# Nanobody substitutions against a bacterial cytidine deaminase

Target, bacterial cytidine deaminase: MGSIYLSWDEYFMGIALFTSLRSKDPSSKVGAVIVNHKNRIVGTGYNGFIAGVDESAFNWEREGDWLNTKYPYVVHAEANAVLNSTTINMENCRIYSTLFPCNECAKKIAQKEIKEIIYLSEKHRQQDFHQAAVKIFEVSGIKIRKLVMPPLSEIIKKFSDFLAV

Starting nanobody, numbered sequentially like the target: QVQLVESGGGLVQAGGSLRLSCAASGSTDSTFFTGWYRQAPGKERELVAAIVHLLGTYYADSVKGRFTISRDNAKNTVYLQMNSLKPEDTAVYYCNFLIVRGSPFSGVLEPYWGKGTPVTVSS

The two are predicted to dock like this:
Amino acid sequence: MGSIYLSWDEYFMGIALFTSLRSKDPSSKVGAVIVNHKNRIVGTGYNGFIAGVDESAFNWEREGDWLNTKYPYVVHAEANAVLNSTTINMENCRIYSTLFPCNECAKKIAQKEIKEIIYLSEKHRQQDFHQAAVKIFEVSGIKIRKLVMPPLSEIIKKFSDFLAV
Amino acid sequence: QVQLVESGGGLVQAGGSLRLSCAASGSTDSTFFTGWYRQAPGKERELVAAIVHLLGTYYADSVKGRFTISRDNAKNTVYLQMNSLKPEDTAVYYCNFLIVRGSPFSGVLEPYWGKGTPVTVSS
């Protein structure tokens, strides 16, 4: 977009990108933002270990015995966005995620009656959990939309005056 | 707190190559943006190349195809490989990191700049 301000999609996906930078995962930083129909943020989340514990009890390893990896212990960004929300009712909300949701997160999104998923990228298109997520969204009537960001030159131009301060 | 030190500049003949390095002292884990700017005398500072978190790399049209930005997270260093240099590339080159602090919605983008490394391309 060539306007002098961010579109709502650019704005909320930008917030999801910043949210992902809170993640301590050295290999995969994911962020998610839930927005209501009045364009108000109702929840944010990033992937991380459970809150309120000594995180040194867990590690970020991806390989080896499953119990010694991150996978059984990490909470996904989308799940955290739902869980961290201050509202019970998410009907007609939409969710922006930097990575296409897995099937477990798709179940939560559908159960909260979120009506649209907007995602930036996908890594696992051929995997069963990705196919399951797509099926969950489709049978639930949830709109799936890949956000095509404007060229980086346009994005950087909008930030250049901010960086000069 | 992050300090940036550029190196690798100097005098080179047109058509030659240089590799600039920007070593960071301190954590750059939450970097939204890192890149190289240049400023020739009497001209405005211009973004040359950048790596943007989850969005990819950017190159100014004037350097596309000739310059390559890369990052080595283990060495906490950003590189600019400059090939097929032209006299127009003569400038002081600055590296920059924009690091996110605070919450995602009310966070602060903290810019960090190197002191610059001069590059002169003779014809």
């Amino acid at each position: 977009m060539g306007s002098i301000y961010l579109s709502w999609d650019e704005y909320f996906m930008g917030i999801a990108l910043f949210t992902s930078l809170r993640s301590k995962d050295p290999s995969s930083k994911v962020g998610a933002v839930i927005v209501n129909h009045k364009n108000r943020i109702v929840g944010t989340g990033y992937n991380g270990f459970i809150a309120g514990v000594d995180e040194s009890a867990f590690n970020w390893e991806r390989e080896g015995d499953w119990l010694n990896t991150k996978y059984p212990y990490v909470v996904h960004a989308e799940a955290n966005a739902v869980l961290n929300s201050t509202t019970i009712n998410m009907e007609n909300c939409r969710i922006y995620s930097t990575l296409f949701p897995c099937n477990e997160c798709a179940k939560k999104i559908a159960q909260k009656e979120i009506k649209e998923i907007i995602y930036l990228s996908e890594k696992h298109r051929q995997q069963d959990f990705h196919q399951a997520a797509v099926k969950i969204f489709e049978v639930s009537g949830i709109k799936i939309r890949k956000l095509v960001m404007p060229p980086l030159s346009e994005i950087i131009k909008k930030f250049s005056d901010f960086l000069a301060v | 707190q992050v300090q940036l030190v550029e190196s690798g500049g100097g005098l080179v003949q047109a058509g030659g190559s240089l590799r600039l390095s920007c070593a960071a002292s301190g954590s750059t884990d939450s970097t939204f943006f890192t890149g190289w700017y240049r400023q020739a005398p009497g001209k405005e500072r211009e973004l040359v190349a950048a790596i943007v978190h989850l969005l990819g790399t950017y190159y100014a049209d004037s350097v596309k195809g000739r310059f390559t930005i890369s990052r080595d997270n283990a060495k906490n260093t950003v590189y600019l490989q400059m090939n097929s240099l032209k006299p127009e590339d003569t400038a002081v080159y600055y590296c920059n990191f924009l690091i996110v602090r605070g919450s995602p919605f009310s966070g602060v983008l903290e810019p960090y700049w190197g002191k610059g490394t001069p590059v002169t391309v003779s014809s």

All structures and affinity changes here were computed, with no experimental measurements behind them.

## Round 1: His53 to Arg and Leu98 to Phe

Replacing binder His53 with Arg and Leu98 with Phe lowered predicted affinity. In CDR2, His53 had hydrogen-bonded to target Ser20 and touched Leu17, Leu21 and Lys29, while Leu98 in CDR3 had met target Leu163. The variant could not be placed reliably. A positive charge near target Lys29 may have been unfavorable, but the two effects could not be separated.

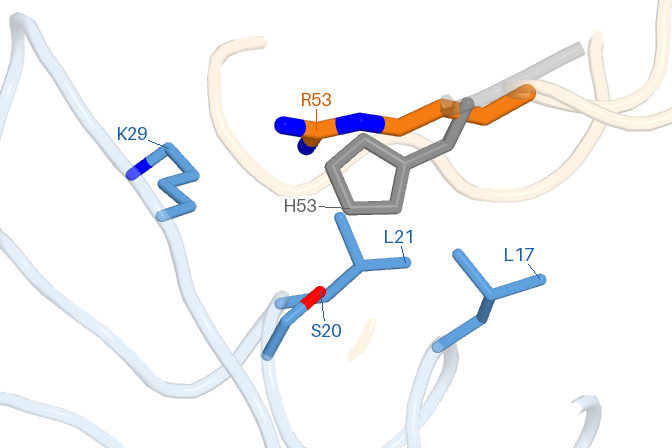
His53 to Arg beside target Leu17, Ser20, Leu21 and Lys29, with the old side chain gray, the new one orange and target residues blue. Each close-up shows one of several predicted models, with close polar atoms joined by dashes; some don't hold up in repeat predictions, and the text doesn't count them.

## Round 2: Phe32 to Tyr

Predicted affinity fell when CDR1 Phe32 became Tyr. The original ring had rested against target Phe18, Leu21 and Phe159. The new binding mode was uncertain, but a hydroxyl was probably costly to bury among these nonpolar residues.

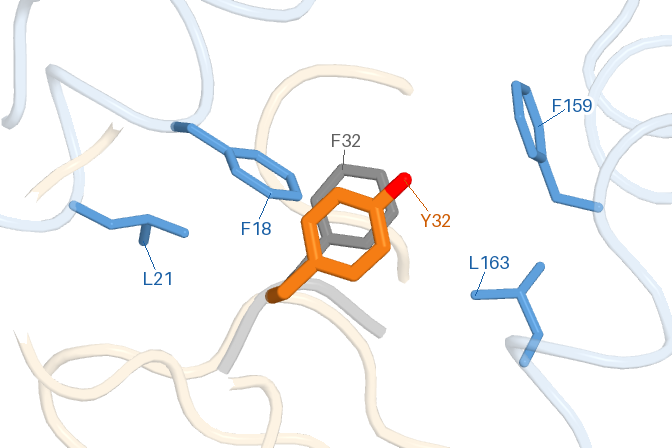
Phe32 to Tyr with target Phe18, Leu21, Phe159 and Leu163.

## Round 3: Ser30 to Tyr and Tyr58 to Ile

Changing binder Ser30 to Tyr and Tyr58 to Ile caused a large fall in predicted affinity. Ser30 in CDR1 had hydrogen-bonded to the backbone of target Leu21, and Tyr58 in CDR2 had covered target Leu152, Ser153 and Ile156. No dependable complex emerged. Added bulk at 30 or loss of the broad ring at 58 could have been responsible.

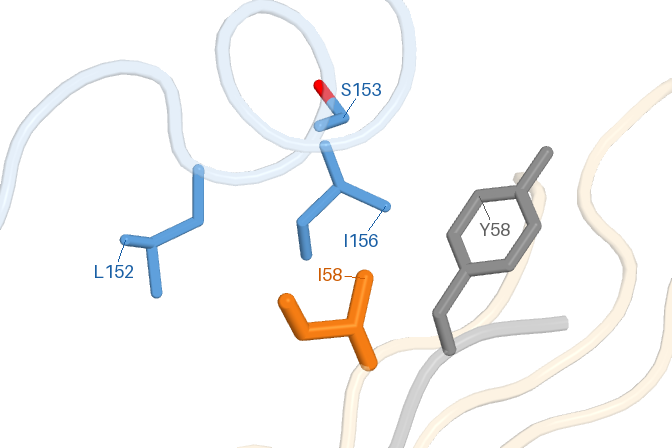
Tyr58 to Ile with target Leu152, Ser153 and Ile156.

## Round 4: Thr57 to Leu

With Leu in place of CDR2 Thr57, predicted affinity fell. Thr57 had only grazed target Leu152, and the variant's position was unresolved, so contacts did not explain the loss.

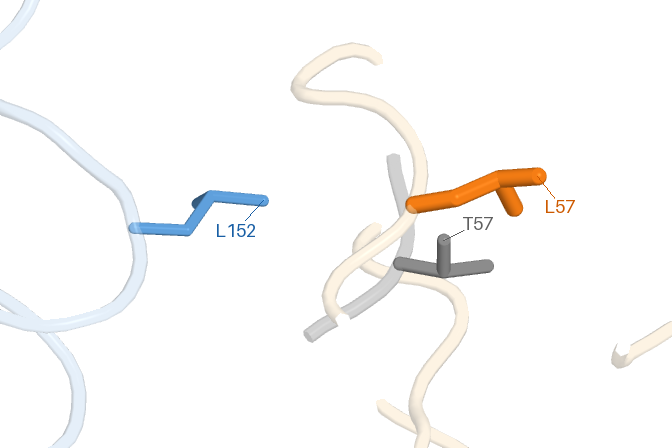
Thr57 to Leu near target Leu152.

## Round 5: Val52 to Ile and Pro104 to Ala

Binder Val52 to Ile, combined with Pro104 to Ala, reduced predicted affinity. Val52 in CDR2 had sat against target Leu152 and Ile156, and Pro104 in CDR3 against target Thr19 and Arg22. Without a trustworthy model, crowding at 52 and a more flexible CDR3 both remained possible causes.

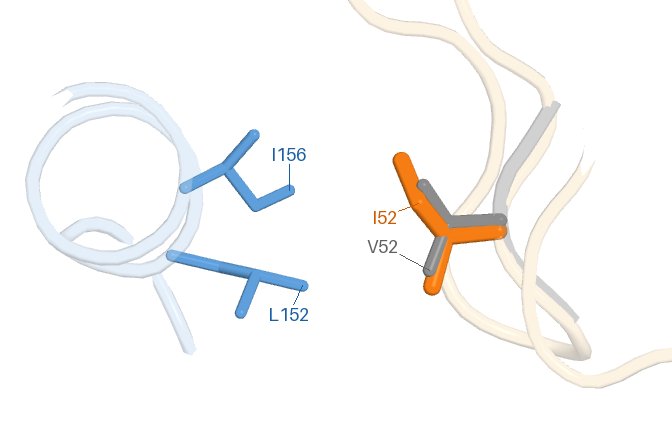
Val52 to Ile with target Leu152 and Ile156.

## Round 6: Leu55 to Pro and Gly56 to Phe

Predicted affinity fell steeply after CDR2 Leu55 became Pro and Gly56 became Phe. Leu55 had reached target Leu17, Leu120 and Leu152, whereas Gly56 had just brushed Leu152. The variant had no well-defined placement. Introducing proline and removing glycine both restrict the backbone, which may have distorted the loop.

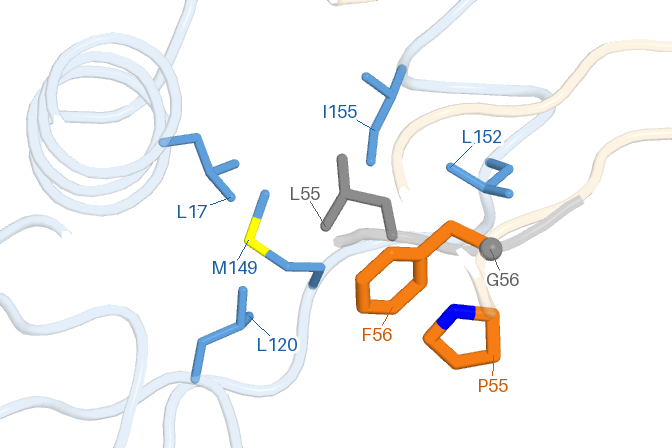
Leu55 to Pro and Gly56 to Phe, overlaid on the parent's pose, with target Leu17, Leu120, Met149, Leu152 and Ile155.

## Round 7: Phe33 to Leu and Tyr58 to Phe

Substituting Leu for binder Phe33 and Phe for Tyr58 raised predicted affinity. CDR1 position 33 exchanged its contact with target Ile156 for one with Leu163. Phe58 still covered target Leu152, Ser153 and Ile156, suggesting that the hydroxyl was dispensable.

Elsewhere, binder Leu55 gained target Met149 and binder Leu98 gained Phe162, while binder His53 lost Leu17. This nonpolar repacking may have explained the rise, though neither substitution was tested alone. The variant became the parent sequence.

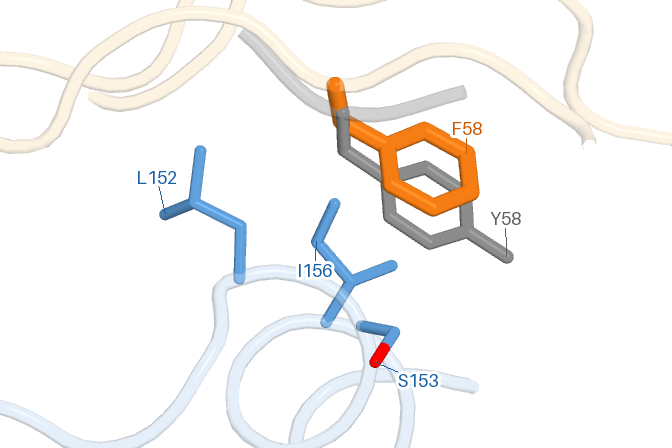
Tyr58 to Phe with target Leu152, Ser153 and Ile156.

## Round 8: Phe32 to Leu and Thr57 to Ile

Binder Phe32 to Leu with Thr57 to Ile sent predicted affinity sharply down. The pair removed the ring lying against target Phe18, Leu21 and Phe159 and altered a marginal neighbor of target Leu152. No new contacts could be assigned reliably. Both positions had also responded poorly to earlier single substitutions, so either might have contributed.

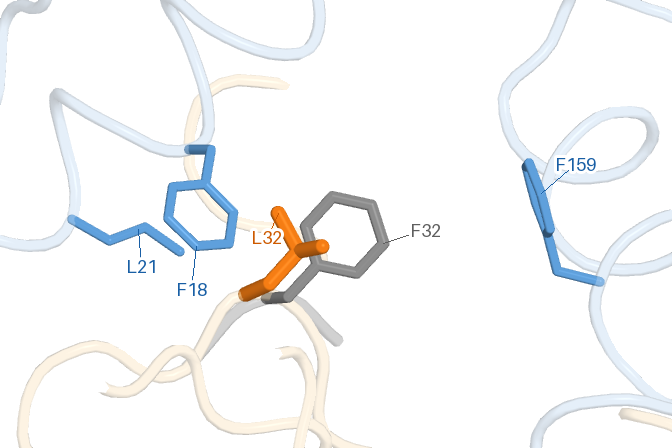
Phe32 to Leu with target Phe18, Leu21 and Phe159.

## Round 9: Asp29 to Asn and Leu33 to Ile

Predicted affinity rose when CDR1 Asp29 became Asn and Leu33 became Ile. Binder Asp29 had formed a salt bridge with target Lys29, whereas Asn made only light contact with that lysine, Leu21 and Lys24. Ile33 met target Ile156 and Phe159 instead of Leu163, and binder Pro104 gained target Phe18.

A better fit of the branched side chain may have outweighed the lost charge pair, but the contributions were not isolated. Both substitutions entered the parent sequence.

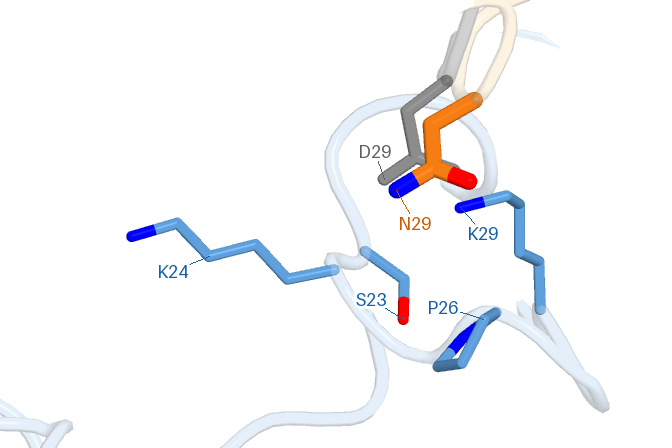
Binder Asp29 to Asn with target Ser23, Lys24, Pro26 and Lys29.

## Round 10: Ala50 to Tyr and Val52 to Leu

A large fall in predicted affinity followed CDR2 Ala50 to Tyr and Val52 to Leu. Ala50 had skimmed target Ile156, which Val52 had contacted along with Leu152. The variant's binding mode was undetermined. As in round 5, the result was consistent with limited room against this target helix.

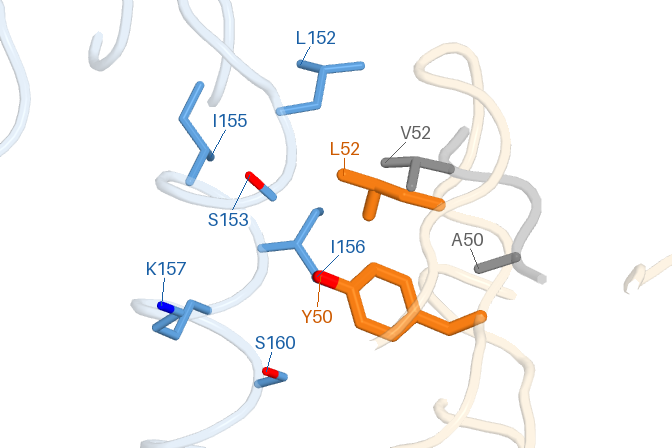
Ala50 to Tyr and Val52 to Leu with target Leu152, Ser153, Ile155, Ile156, Lys157 and Ser160.

## Round 11: Asn29 to Ser and Phe32 to Leu

Exchanging binder Asn29 for Ser and Phe32 for Leu lowered predicted affinity. Ser29 stayed loosely against target Leu21 and Lys29 but no longer reached Lys24. Leu32 kept the parent's contacts with target Phe18 and Phe159 and added Leu21, while binder Phe105 lost target Ile15. Together with rounds 2 and 8, this suggested a preference for a nonpolar aromatic ring at 32, although Ser29 may have shared responsibility.

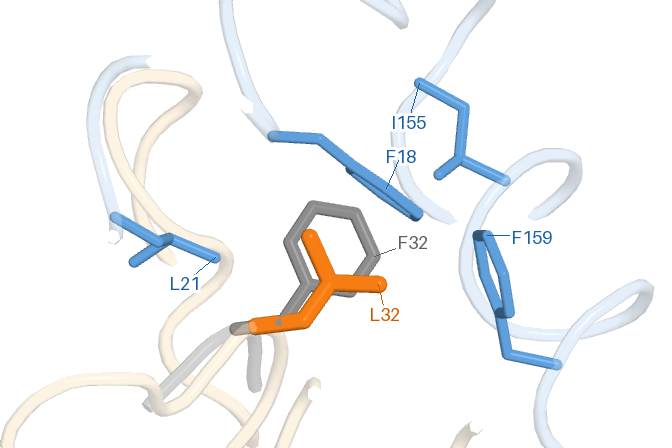
Phe32 to Leu with target Phe18, Leu21, Ile155 and Phe159.

## Round 12: Leu55 to Ile and Leu98 to Arg

Predicted affinity declined with binder Leu55 to Ile and Leu98 to Arg. Ile55 retained target Leu17 and Leu152 but traded Leu120 and Met149 for Ile155. Arg98 left target Phe159 and Leu163 and hydrogen-bonded to Ser160.

Binder Ser30 lost its hydrogen bond and binder Ile33 lost target Phe159. Binder Leu109 shifted from target Phe162 to Leu163, and binder Phe32 gained Leu17. The new contacts apparently did not compensate for the disturbed hydrophobic packing.

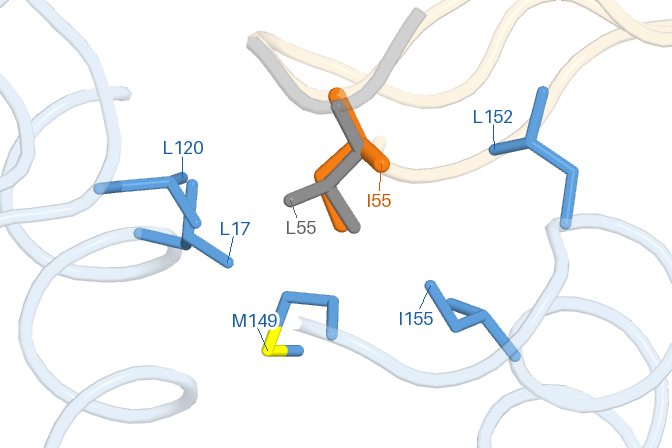
Leu55 to Ile with target Leu17, Leu120, Met149, Leu152 and Ile155.

## Round 13: Pro111 to Asp

CDR3 Pro111 to Asp alone made predicted affinity fall substantially. Proline had lain against target Phe162, while aspartate met Leu163. Binder framework residue Trp113 lost target Leu163 and Val165, and binder Ser30 lost its hydrogen bond to the target Leu21 backbone. Replacing a rigid ring with a charge beside nonpolar residues probably unsettled this end of the interface.

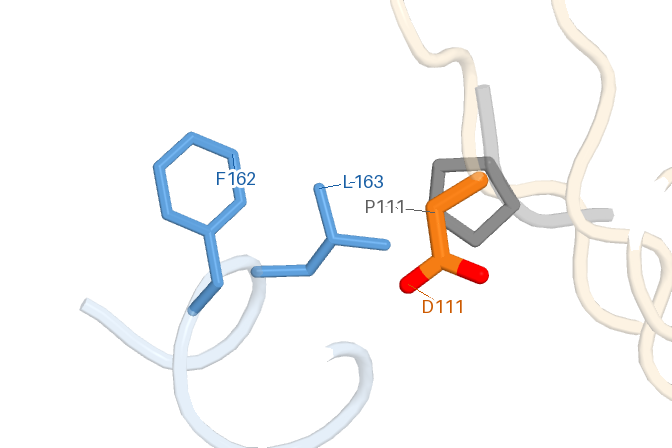
Pro111 to Asp with target Phe162 and Leu163.

## Round 14: Leu54 to Arg and Gly102 to Ser

When binder Leu54 became Arg and Gly102 became Ser, predicted affinity fell markedly. Leu54 in CDR2 had contacted target Leu17 and Thr98, and Gly102 in CDR3 had lightly touched target Arg22. No credible arrangement was found for the variant. Burying a charge at 54 was a plausible cause, though an effect on CDR3 shape could not be excluded.

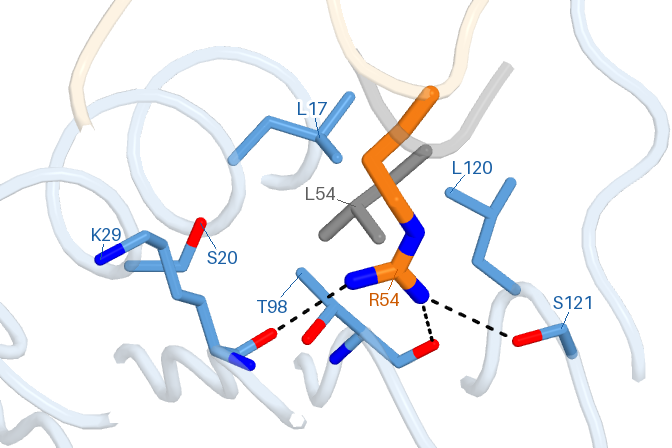
Leu54 to Arg with target Leu17, Ser20, Lys29, Thr98, Leu120 and Ser121.

## Round 15: Gly107 to Phe

Replacing CDR3 Gly107 with Phe increased predicted affinity. Glycine had made no consistent contact, whereas the ring lay against target Ile15 and Phe18. Binder Pro104 moved from target Phe18 and Thr19 to Thr44, and binder Ser30 lost its hydrogen bond. The added hydrophobic coverage probably outweighed these losses, and the substitution was retained.

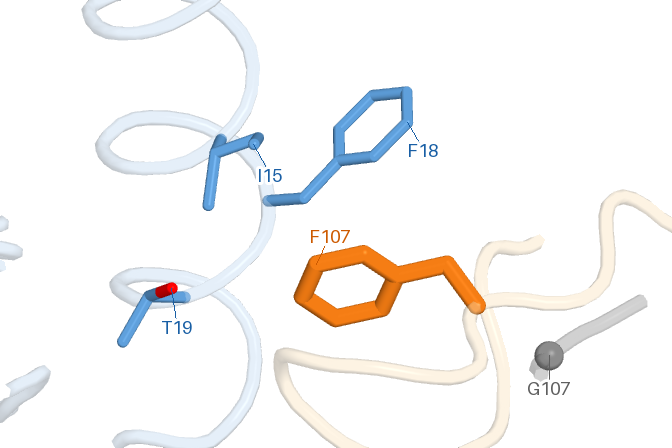
Gly107 to Phe with target Ile15, Phe18 and Thr19.

## The resulting nanobody

The best design differed from the start by Asp29 to Asn, Phe33 to Ile, Tyr58 to Phe and Gly107 to Phe. Its predicted affinity was far higher, and its interface was modelled with confidence.

Final sequence: QVQLVESGGGLVQAGGSLRLSCAASGSTNSTFITGWYRQAPGKERELVAAIVHLLGTFYADSVKGRFTISRDNAKNTVYLQMNSLKPEDTAVYYCNFLIVRGSPFSFVLEPYWGKGTPVTVSS

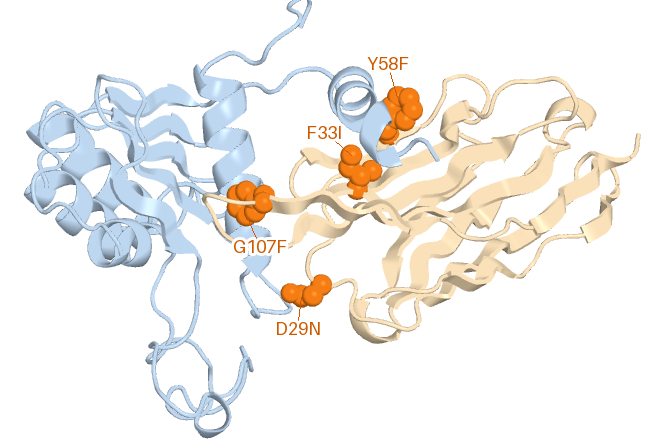
The final complex, with the target pale blue, the binder pale orange and side chains differing from the start as orange spheres.

## What the predictions favored against this target

The predictions favored nonpolar coverage of two helical stretches of the target, Ile15 to Leu21 and Leu152 to Leu163. Binder Phe32 and Leu109 spanned both, Phe107 and Val100 covered the first, and Ile33, Val52, Phe58, Leu98 and Pro111 lined the second. Binder Leu54 and Leu55 met target Leu17, and Trp113 held target Leu163 and Val165. Polar contacts came from binder His53 with target Ser20, Asn29 with target Lys29 and the Ser23 backbone, and Trp113 with the target Leu163 backbone.

The favored side chains were phenylalanine at binder positions 32, 58 and 107, aliphatic at 33, 54, 55 and 98, small at 50 and 52, and proline at 111. Single substitutions argued against Tyr32, Leu57 and Asp111. Less directly, paired substitutions argued against arginine at 53, 54 or 98, extra bulk at 50 and 52, and a constrained backbone at 55 and 56.